# Mutations in an antibody Fv directed at a Paenibacillus protein

The binder covers a patch of loops and adjoining helices on a bacterial transcriptional activator domain-containing protein from an unclassified Paenibacillus. The target sequence may represent a single domain.

Target: MTKAVNTYQRIVELHPYHEPGYLALMEFYNRLGELSFVQEQNEKLRSLLWQDLKLTPSPKVERWYANWKRLYT

Starting Fv: VH: EVQLVESGGGLVQPGGSLRLSCAASEFSSSSPLMSWVRQAPGKGLEWVSVIYGDRITNYADSVKGRFTISRDNSKNTLYLQMNSLRAEDTGVYYCARNDHEKFDYWGQGTLVTVSS VL: DIQMTQSPSSLSASVGDRVTITCQASQDISDFLNWYQQKPGKAPKLLIFDASTLVTGVPSRFSASGSGTDFTFTISSLQPEDIATYYCHQYGKYPQTFGQGTRLEIK

Predicted starting complex, target first:
């Protein structure tokens, strides 16, 4: 794993409800070809927002993930 | 439509305390994120604090340790407890609904003046 | 913290003019940028979110674009009711921050 991955993971740990951090991490894993990690981060964000806040991710994040899934499935 | 009304502002000496309130017309599950944003006289906007749900909070560095955001869903009210006030805390304080980091509804603001 | 620099700080324009305001971020914020309008004595109002998406009900003369560090906000044909101060707001990096504002007046 690169220093960039550790930096993004740290940001998400410090700010677990900050959606731009998760999107940055998912985009980074996608560029690395780490497809299962992309799915894992999306599910982590969705679960955390729903469990704690009864929210779904923003339309921006949902659209990104839907488009990503379309390309790899 | 969400309506937000702030209150509790006033004149206070440095080192003093104030508690701001924000009454919401619809505060329940449809407004899980709320924020305070302030504006010094003649200056721009500054984010102050956010509450996620009823307990998870975050703060601008300039107010961390001095301000506490909280909410009481049974009263549809958001609070900002401000302690150890400084002259640079002077300004209009707005409460805002936070929709995925977009402030889509704002109150009219309440003025806080910190002066000797 | 991310510094957001707006240009110009103020401007005067005539009804019907095209007005352009820029906002520059000190670091890459992708397109996590919003635009607010604040009329004198009033609370801010969200006009545009995520760099380019217009809030429902906001007149189509308002538009915006940009990504990364450089963003623009445009009023295609200025109307008298557009007298306001305009703010950009980034939420791409924690903590979220606003530009210093651009005061727009009608000649």

All structures are computed, and each change in binding reflects how a prediction model rates the variant's interface rather than a measurement. Binder residues are marked HC (heavy chain) or LC (light chain), and unmarked residues belong to the target. Numbering is sequential along each chain. Each variant is made from and compared with the current lead, initially the starting Fv.

## HC P to G at position 32 and L to Y at 33; LC D to S at 50 and G to A at 92

This variant is a far poorer predicted binder. In the current lead, HC P32 rests on L55 and LC D50 on K60, while HC L33 and LC G92 only graze the target. The variant cannot be placed reliably. A more flexible CDR-H1, crowding by tyrosine or the lost charge near K60 could each contribute.

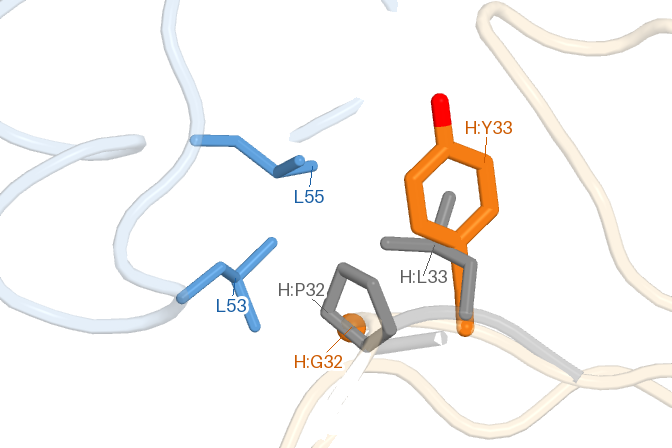
HC L to Y at position 33 and P to G at 32 beside L53 and L55, with old side chains gray, new ones orange and target residues blue. Only one of the repeated predictions is pictured each time, with dashes for its possible hydrogen bonds; some don't hold up in repeat predictions, and the text doesn't count them.

## HC H to G at position 100; LC Y to N at 94

The pair ranks far worse. HC H100, in CDR-H3, hydrogen-bonds to the T56 backbone and lies against S58, while LC Y94, in CDR-L3, meets H15. No dependable pose remains, plausibly because both mutations remove a ring that covers target surface.

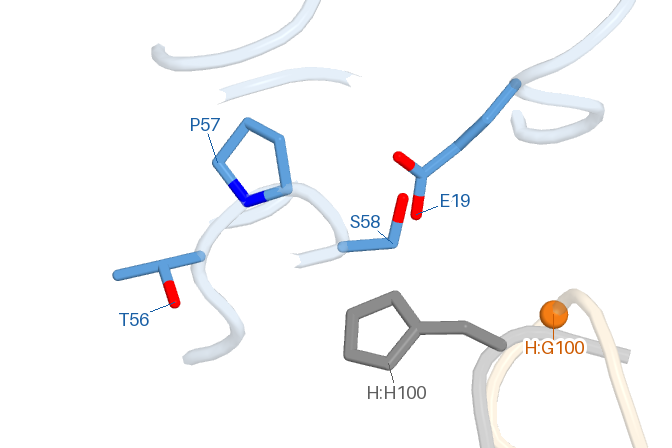
HC H to G at position 100, with E19, T56, P57 and S58.

## HC Y to F at position 52; LC D to S at 50

Predicted binding falls sharply. HC Y52, in CDR-H2, sits against Y17 and L53. Phenylalanine keeps the ring but lacks the hydroxyl, and serine removes the CDR-L2 charge beside K60. The pose becomes uncertain, and the two effects cannot be separated.

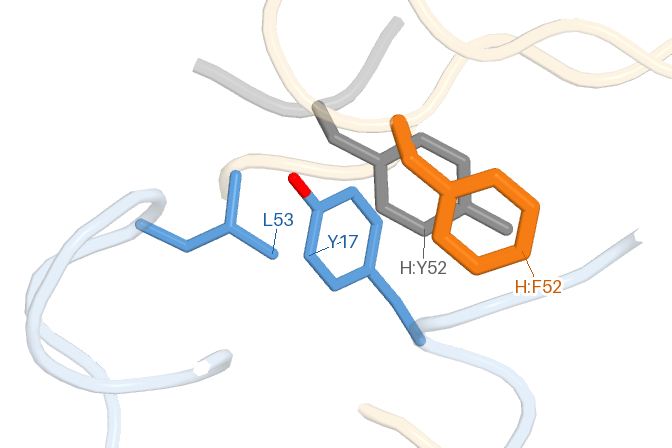
HC Y to F at position 52, with Y17 and L53.

## HC Y to D at position 52; LC F to M at 32

These mutations give a much poorer predicted binder. LC F32, in CDR-L1, normally spans P20, L23 and K60. The model finds no convincing placement. Flexible methionine may cover that patch less well, and aspartate is an unlikely partner for the largely nonpolar Y17 and L53.

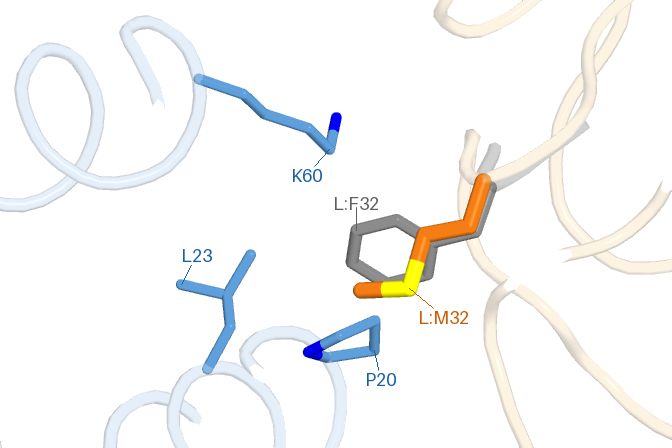
LC F to M at position 32, with P20, L23 and K60.

## HC Y to H at position 52 and G to D at 53

The variant ranks far below the current lead. HC G53 lies just within reach of L53, so both mutations bring more polar groups toward the same leucine. That mismatch may explain why no reliable pose emerges.

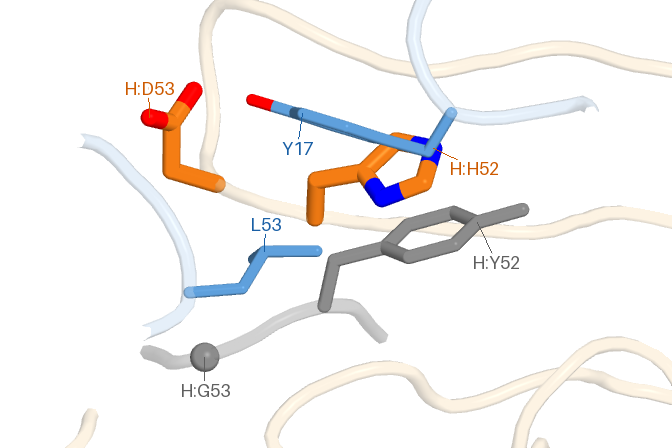
HC Y to H at position 52 and G to D at 53, with Y17 and L53.

## HC L to R at position 33 and I to H at 56

This combination ranks worse. HC R33 trades the leucine's faint contact with L53 and L55 for a salt bridge to E19. HC H56 stays against Y17, as isoleucine does, and adds a hydrogen bond to it. The new contacts alone do not explain the decline, though burying polar groups may cost more than they return.

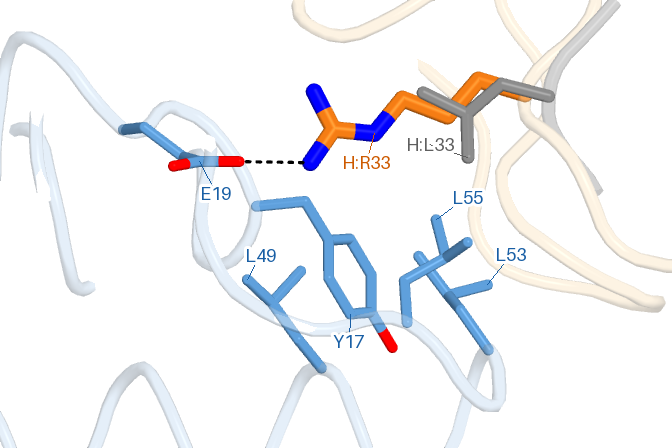
HC L to R at position 33, with Y17, E19, L49, L53 and L55.

## HC S to N at position 28 and P to A at 32; LC K to L at 93 and Y to F at 94

The ranking is essentially unchanged. HC position 28 makes no steady contact either way, and HC A32 gives up the proline's contact with L55. LC L93 reaches Y8, whereas the lysine only brushes H18. LC F94 still meets H15, suggesting that the ring suffices there. Gains and losses may cancel, and none of these mutations is kept.

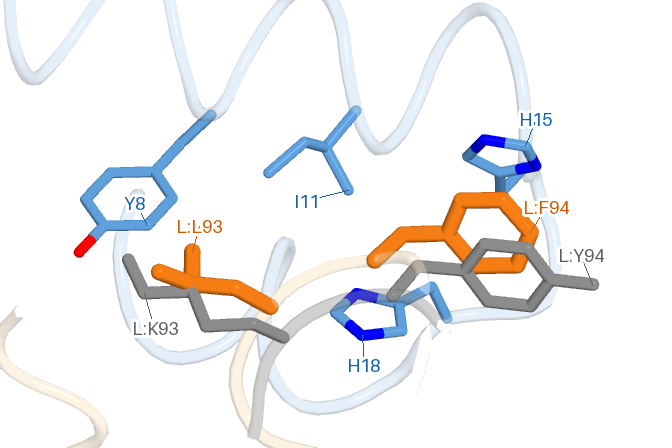
LC Y to F at position 94 and K to L at 93, with Y8, I11, H15 and H18.

## HC L to E at position 33, Y to D at 52 and I to L at 56; LC D to N at 50

The result is a far poorer predicted binder, with no trustworthy pose. Acidic side chains replace residues that face L53, a plausible mismatch. The HC contact with Y17 at position 56 and the LC charge near K60 also change, so the cause is unresolved.

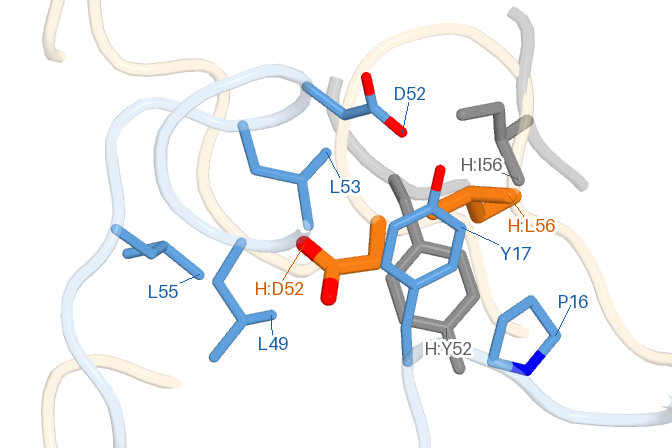
HC I to L at position 56 and Y to D at 52, with P16, Y17, L49, D52, L53 and L55.

## HC I to Y at position 56 and D to Y at 99

This variant is a better predicted binder and becomes the current lead, carrying both mutations forward. Where HC I56 meets only Y17, the tyrosine covers P16 as well and hydrogen-bonds to the L14 backbone. HC Y99 grazes L55, whereas the aspartate has no steady contact. The broader fit at HC position 56 is an appealing explanation, but neither mutation is tested alone.

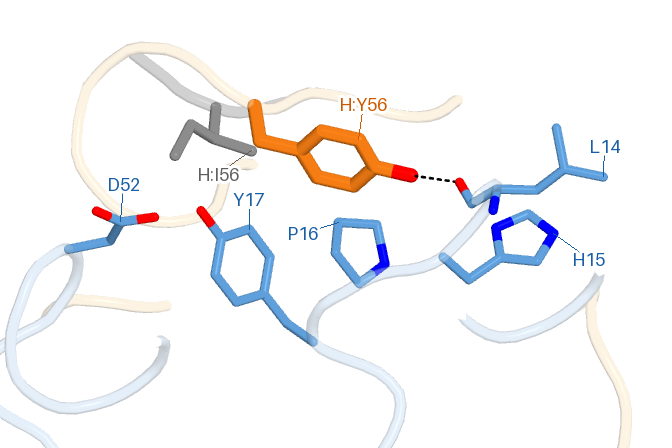
HC I to Y at position 56, with L14, H15, P16, Y17 and D52.

## HC Y to L at position 52 and Y to M at 56; LC Y to F at 91 and Y to R at 94

The set ranks much worse and has no reliable pose. It removes aromatic rings from P16, Y17, L53 and H15 at once, which may leave too little packing. LC Y91 lies on P20 and bonds to H18 through a backbone hydrogen bond, contacts that phenylalanine could in principle retain.

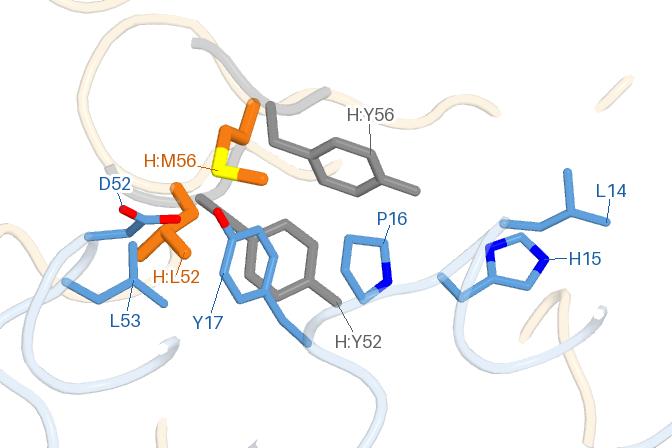
HC Y to M at position 56 and Y to L at 52, with L14, H15, P16, Y17, D52 and L53.

## HC Y to F at position 52 and G to P at 53

Predicted binding is far weaker, and the placement is uncertain. Proline restricts the backbone where glycine allows it freedom, so it may distort the CDR-H2 turn beside Y17 and L53. The phenylalanine's own effect remains unknown.

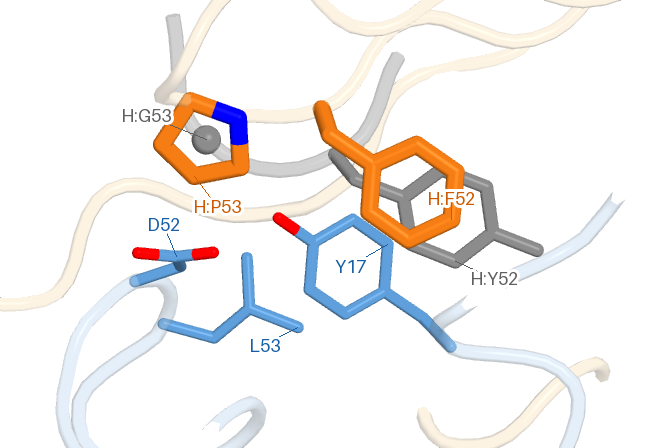
HC Y to F at position 52 and G to P at 53, with Y17, D52 and L53.

## HC Y to I at position 52 and H to F at 100

The pair ranks better, and both mutations enter the current lead. HC I52 keeps the contacts with Y17 and L53, so an aromatic ring is not required there. HC F100 gives up the histidine's hydrogen bonds to E19 and the T56 backbone. It retains L55, P57 and S58 and also packs against E19 and L49.

Elsewhere, LC D50 regains contact with K60, while hydrogen bonds from HC Y56 to the L14 backbone and from HC N58 to H15 disappear. Better nonpolar packing may outweigh these losses, although the credit cannot be divided between the mutations.

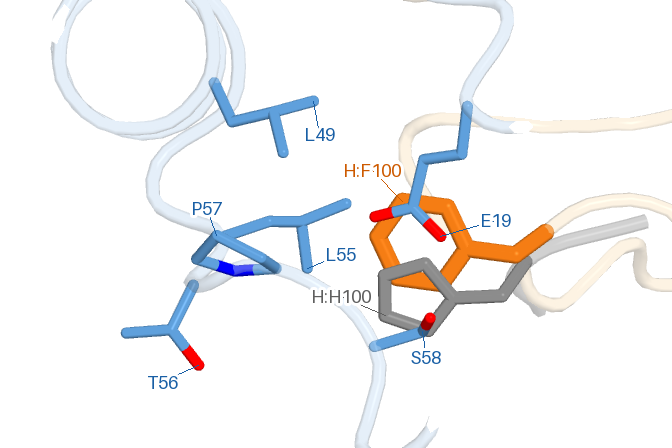
HC H to F at position 100, with E19, L49, L55, T56, P57 and S58.

## HC S to N at position 31 and L to I at 33; LC G to A at 92 and Q to T at 96

This variant is a better predicted binder, and the current lead takes on all four mutations. HC I33 settles against L53, which the leucine barely reaches, perhaps because isoleucine branches closer to the backbone. LC A92 skims H18 and P20 as glycine does. HC position 31 and LC position 96 make no steady contact before or after, though indirect effects are possible.

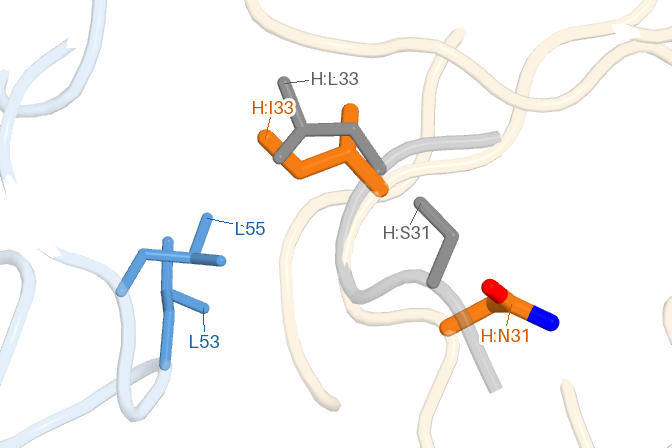
HC L to I at position 33 and S to N at 31, with L53 and L55.

## HC Y to E at position 56 and F to I at 100; LC A to Y at 92 and Y to F at 94

The ranking drops steeply, and no credible pose remains. In the current lead, HC Y56 hydrogen-bonds to H15 and covers H15, P16 and Y17, while LC Y94 meets H15 and H18. Losing the rings at HC positions 56 and 100 may undermine the packing, and LC Y92 may crowd H18 and P20.

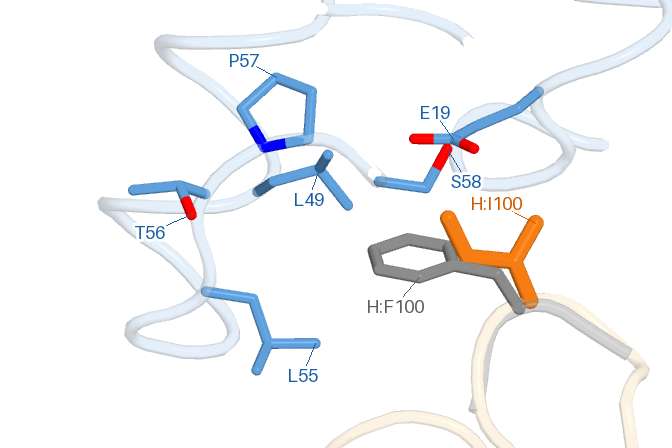
HC F to I at position 100, with E19, L49, L55, T56, P57 and S58.

## HC P to L at position 32, G to L at 53, Y to F at 56 and F to T at 100

This is a much poorer predicted binder that cannot be placed with confidence. Threonine is probably too small to span L49 to S58, and HC F56 lacks a hydroxyl to offer H15. The two leucines also add bulk near L53, where HC P32 already packs.

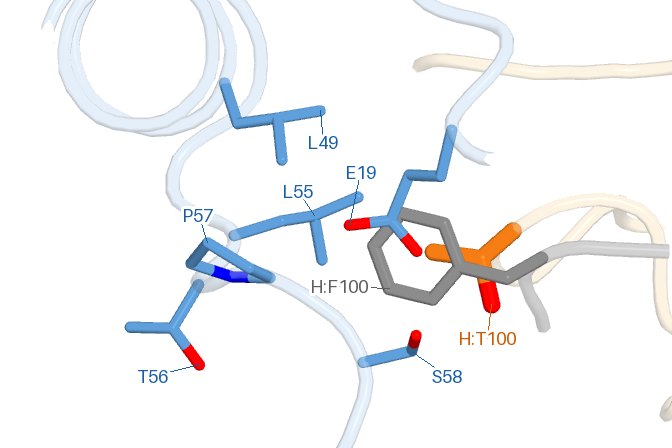
HC F to T at position 100, with E19, L49, L55, T56, P57 and S58.

## HC Y to V at position 56 and Y to V at 99; LC D to E at 31 and Y to W at 91

The variant ranks far worse and adopts a different pose. HC V56 leaves H15, P16 and Y17 for K44 and L48, and HC V99 grazes Q39 instead of S58 and P59. LC E31 lacks the aspartate's salt bridge to K60, and LC W91 makes its backbone hydrogen bond with R46 rather than H18. These contacts probably reflect loss of the original fit.

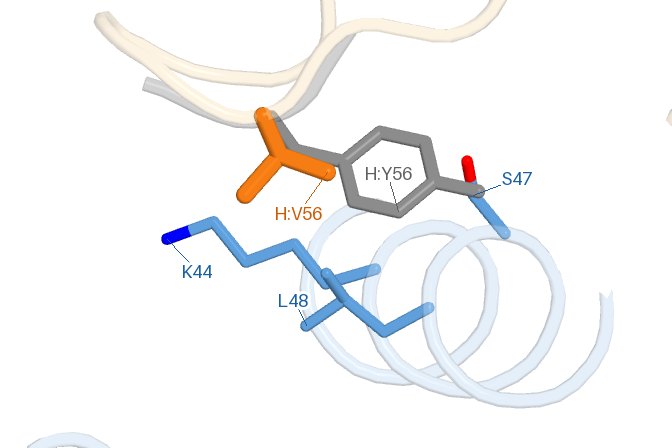
HC Y to V at position 56, with K44, S47 and L48.

## HC G to V at position 53 and F to H at 100; LC D to E at 31 and Y to F at 91

Predicted binding is far poorer. LC E31 preserves the K60 salt bridge, and LC F91 keeps the H18 and P20 contacts. HC V53 now packs against L53, HC R55 against D52 and HC Y99 against L55. HC H100 hydrogen-bonds to E19 and retains P57 and S58, but loses L49 and L55. That loss fits a preference for phenylalanine, although the contacts do not fully explain so large a decline.

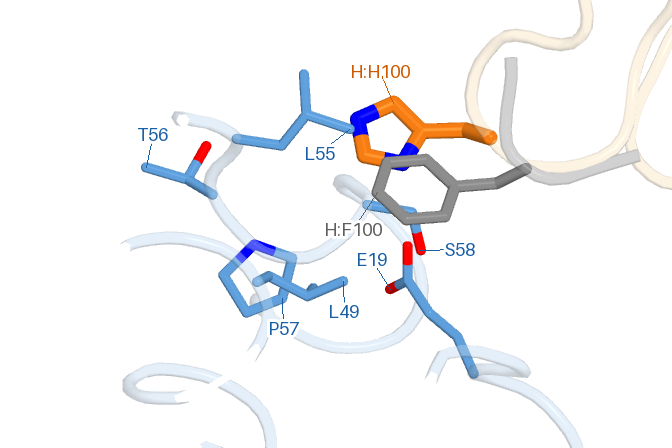
HC F to H at position 100, with E19, L49, L55, T56, P57 and S58.

## HC Y to V at position 56; LC D to G at 31

These mutations rank far worse. HC V56 only grazes Y17, without the tyrosine's hold on H15 and P16, and LC G31 cannot form the K60 salt bridge. The pose shifts, and HC P32 loses L53 and L55. Weakening both flanks of the interface may loosen the whole Fv.

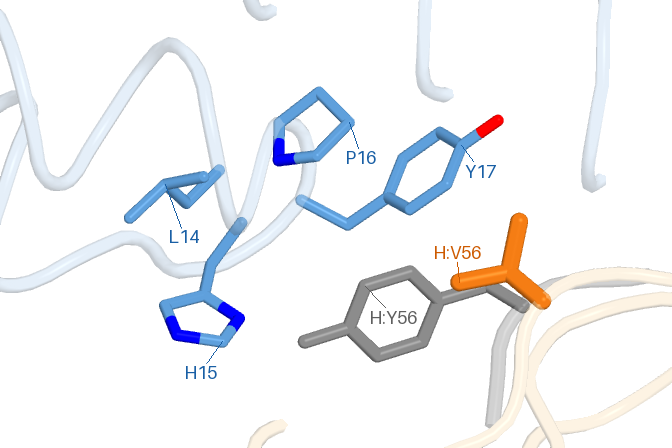
HC Y to V at position 56, with L14, H15, P16 and Y17.

## The final design and what the predictions favor

The best design carries HC N31, I33, I52, Y56, Y99 and F100 with LC A92 and T96. It is a far better predicted binder than the starting Fv, and its interface is modelled with confidence.

Final Fv: VH: EVQLVESGGGLVQPGGSLRLSCAASEFSSSNPIMSWVRQAPGKGLEWVSVIIGDRYTNYADSVKGRFTISRDNSKNTLYLQMNSLRAEDTGVYYCARNYFEKFDYWGQGTLVTVSS VL: DIQMTQSPSSLSASVGDRVTITCQASQDISDFLNWYQQKPGKAPKLLIFDASTLVTGVPSRFSASGSGTDFTFTISSLQPEDIATYYCHQYAKYPTTFGQGTRLEIK

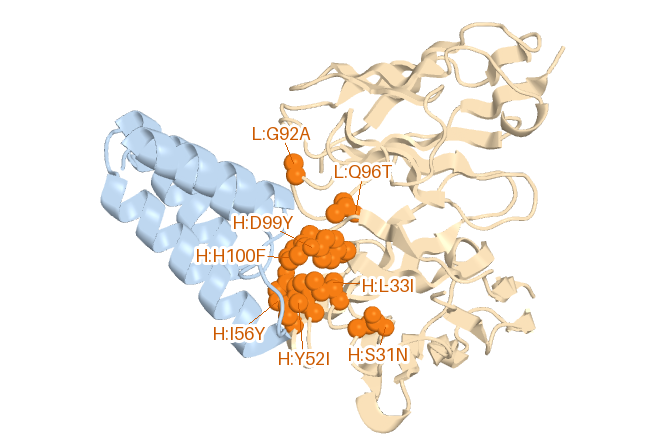
The whole final complex, with the target pale blue, the binder pale orange and side chains that differ from the start as orange spheres.

Because the mutations come in groups, preferences at single positions are inferences. The predictions favor nonpolar cover for L49, L53 and L55, supplied by HC P32, I33, I52 and F100, with the phenylalanine extending to E19, P57 and S58. The H15 to P20 stretch suits aromatic rings: tyrosine at HC position 56, which also hydrogen-bonds to H15, and rings at LC positions 32, 91 and 94. Near K60, the favored arrangement is a salt bridge from LC D31, with LC D50 alongside.

The predictions argue against charged residues at HC positions 33 and 52, smaller side chains at HC positions 56 and 100, and removal of the acids near K60. Every variant that replaces HC G53 also ranks far worse. On this surface, added polar bonds appear to be a poor trade for close nonpolar packing.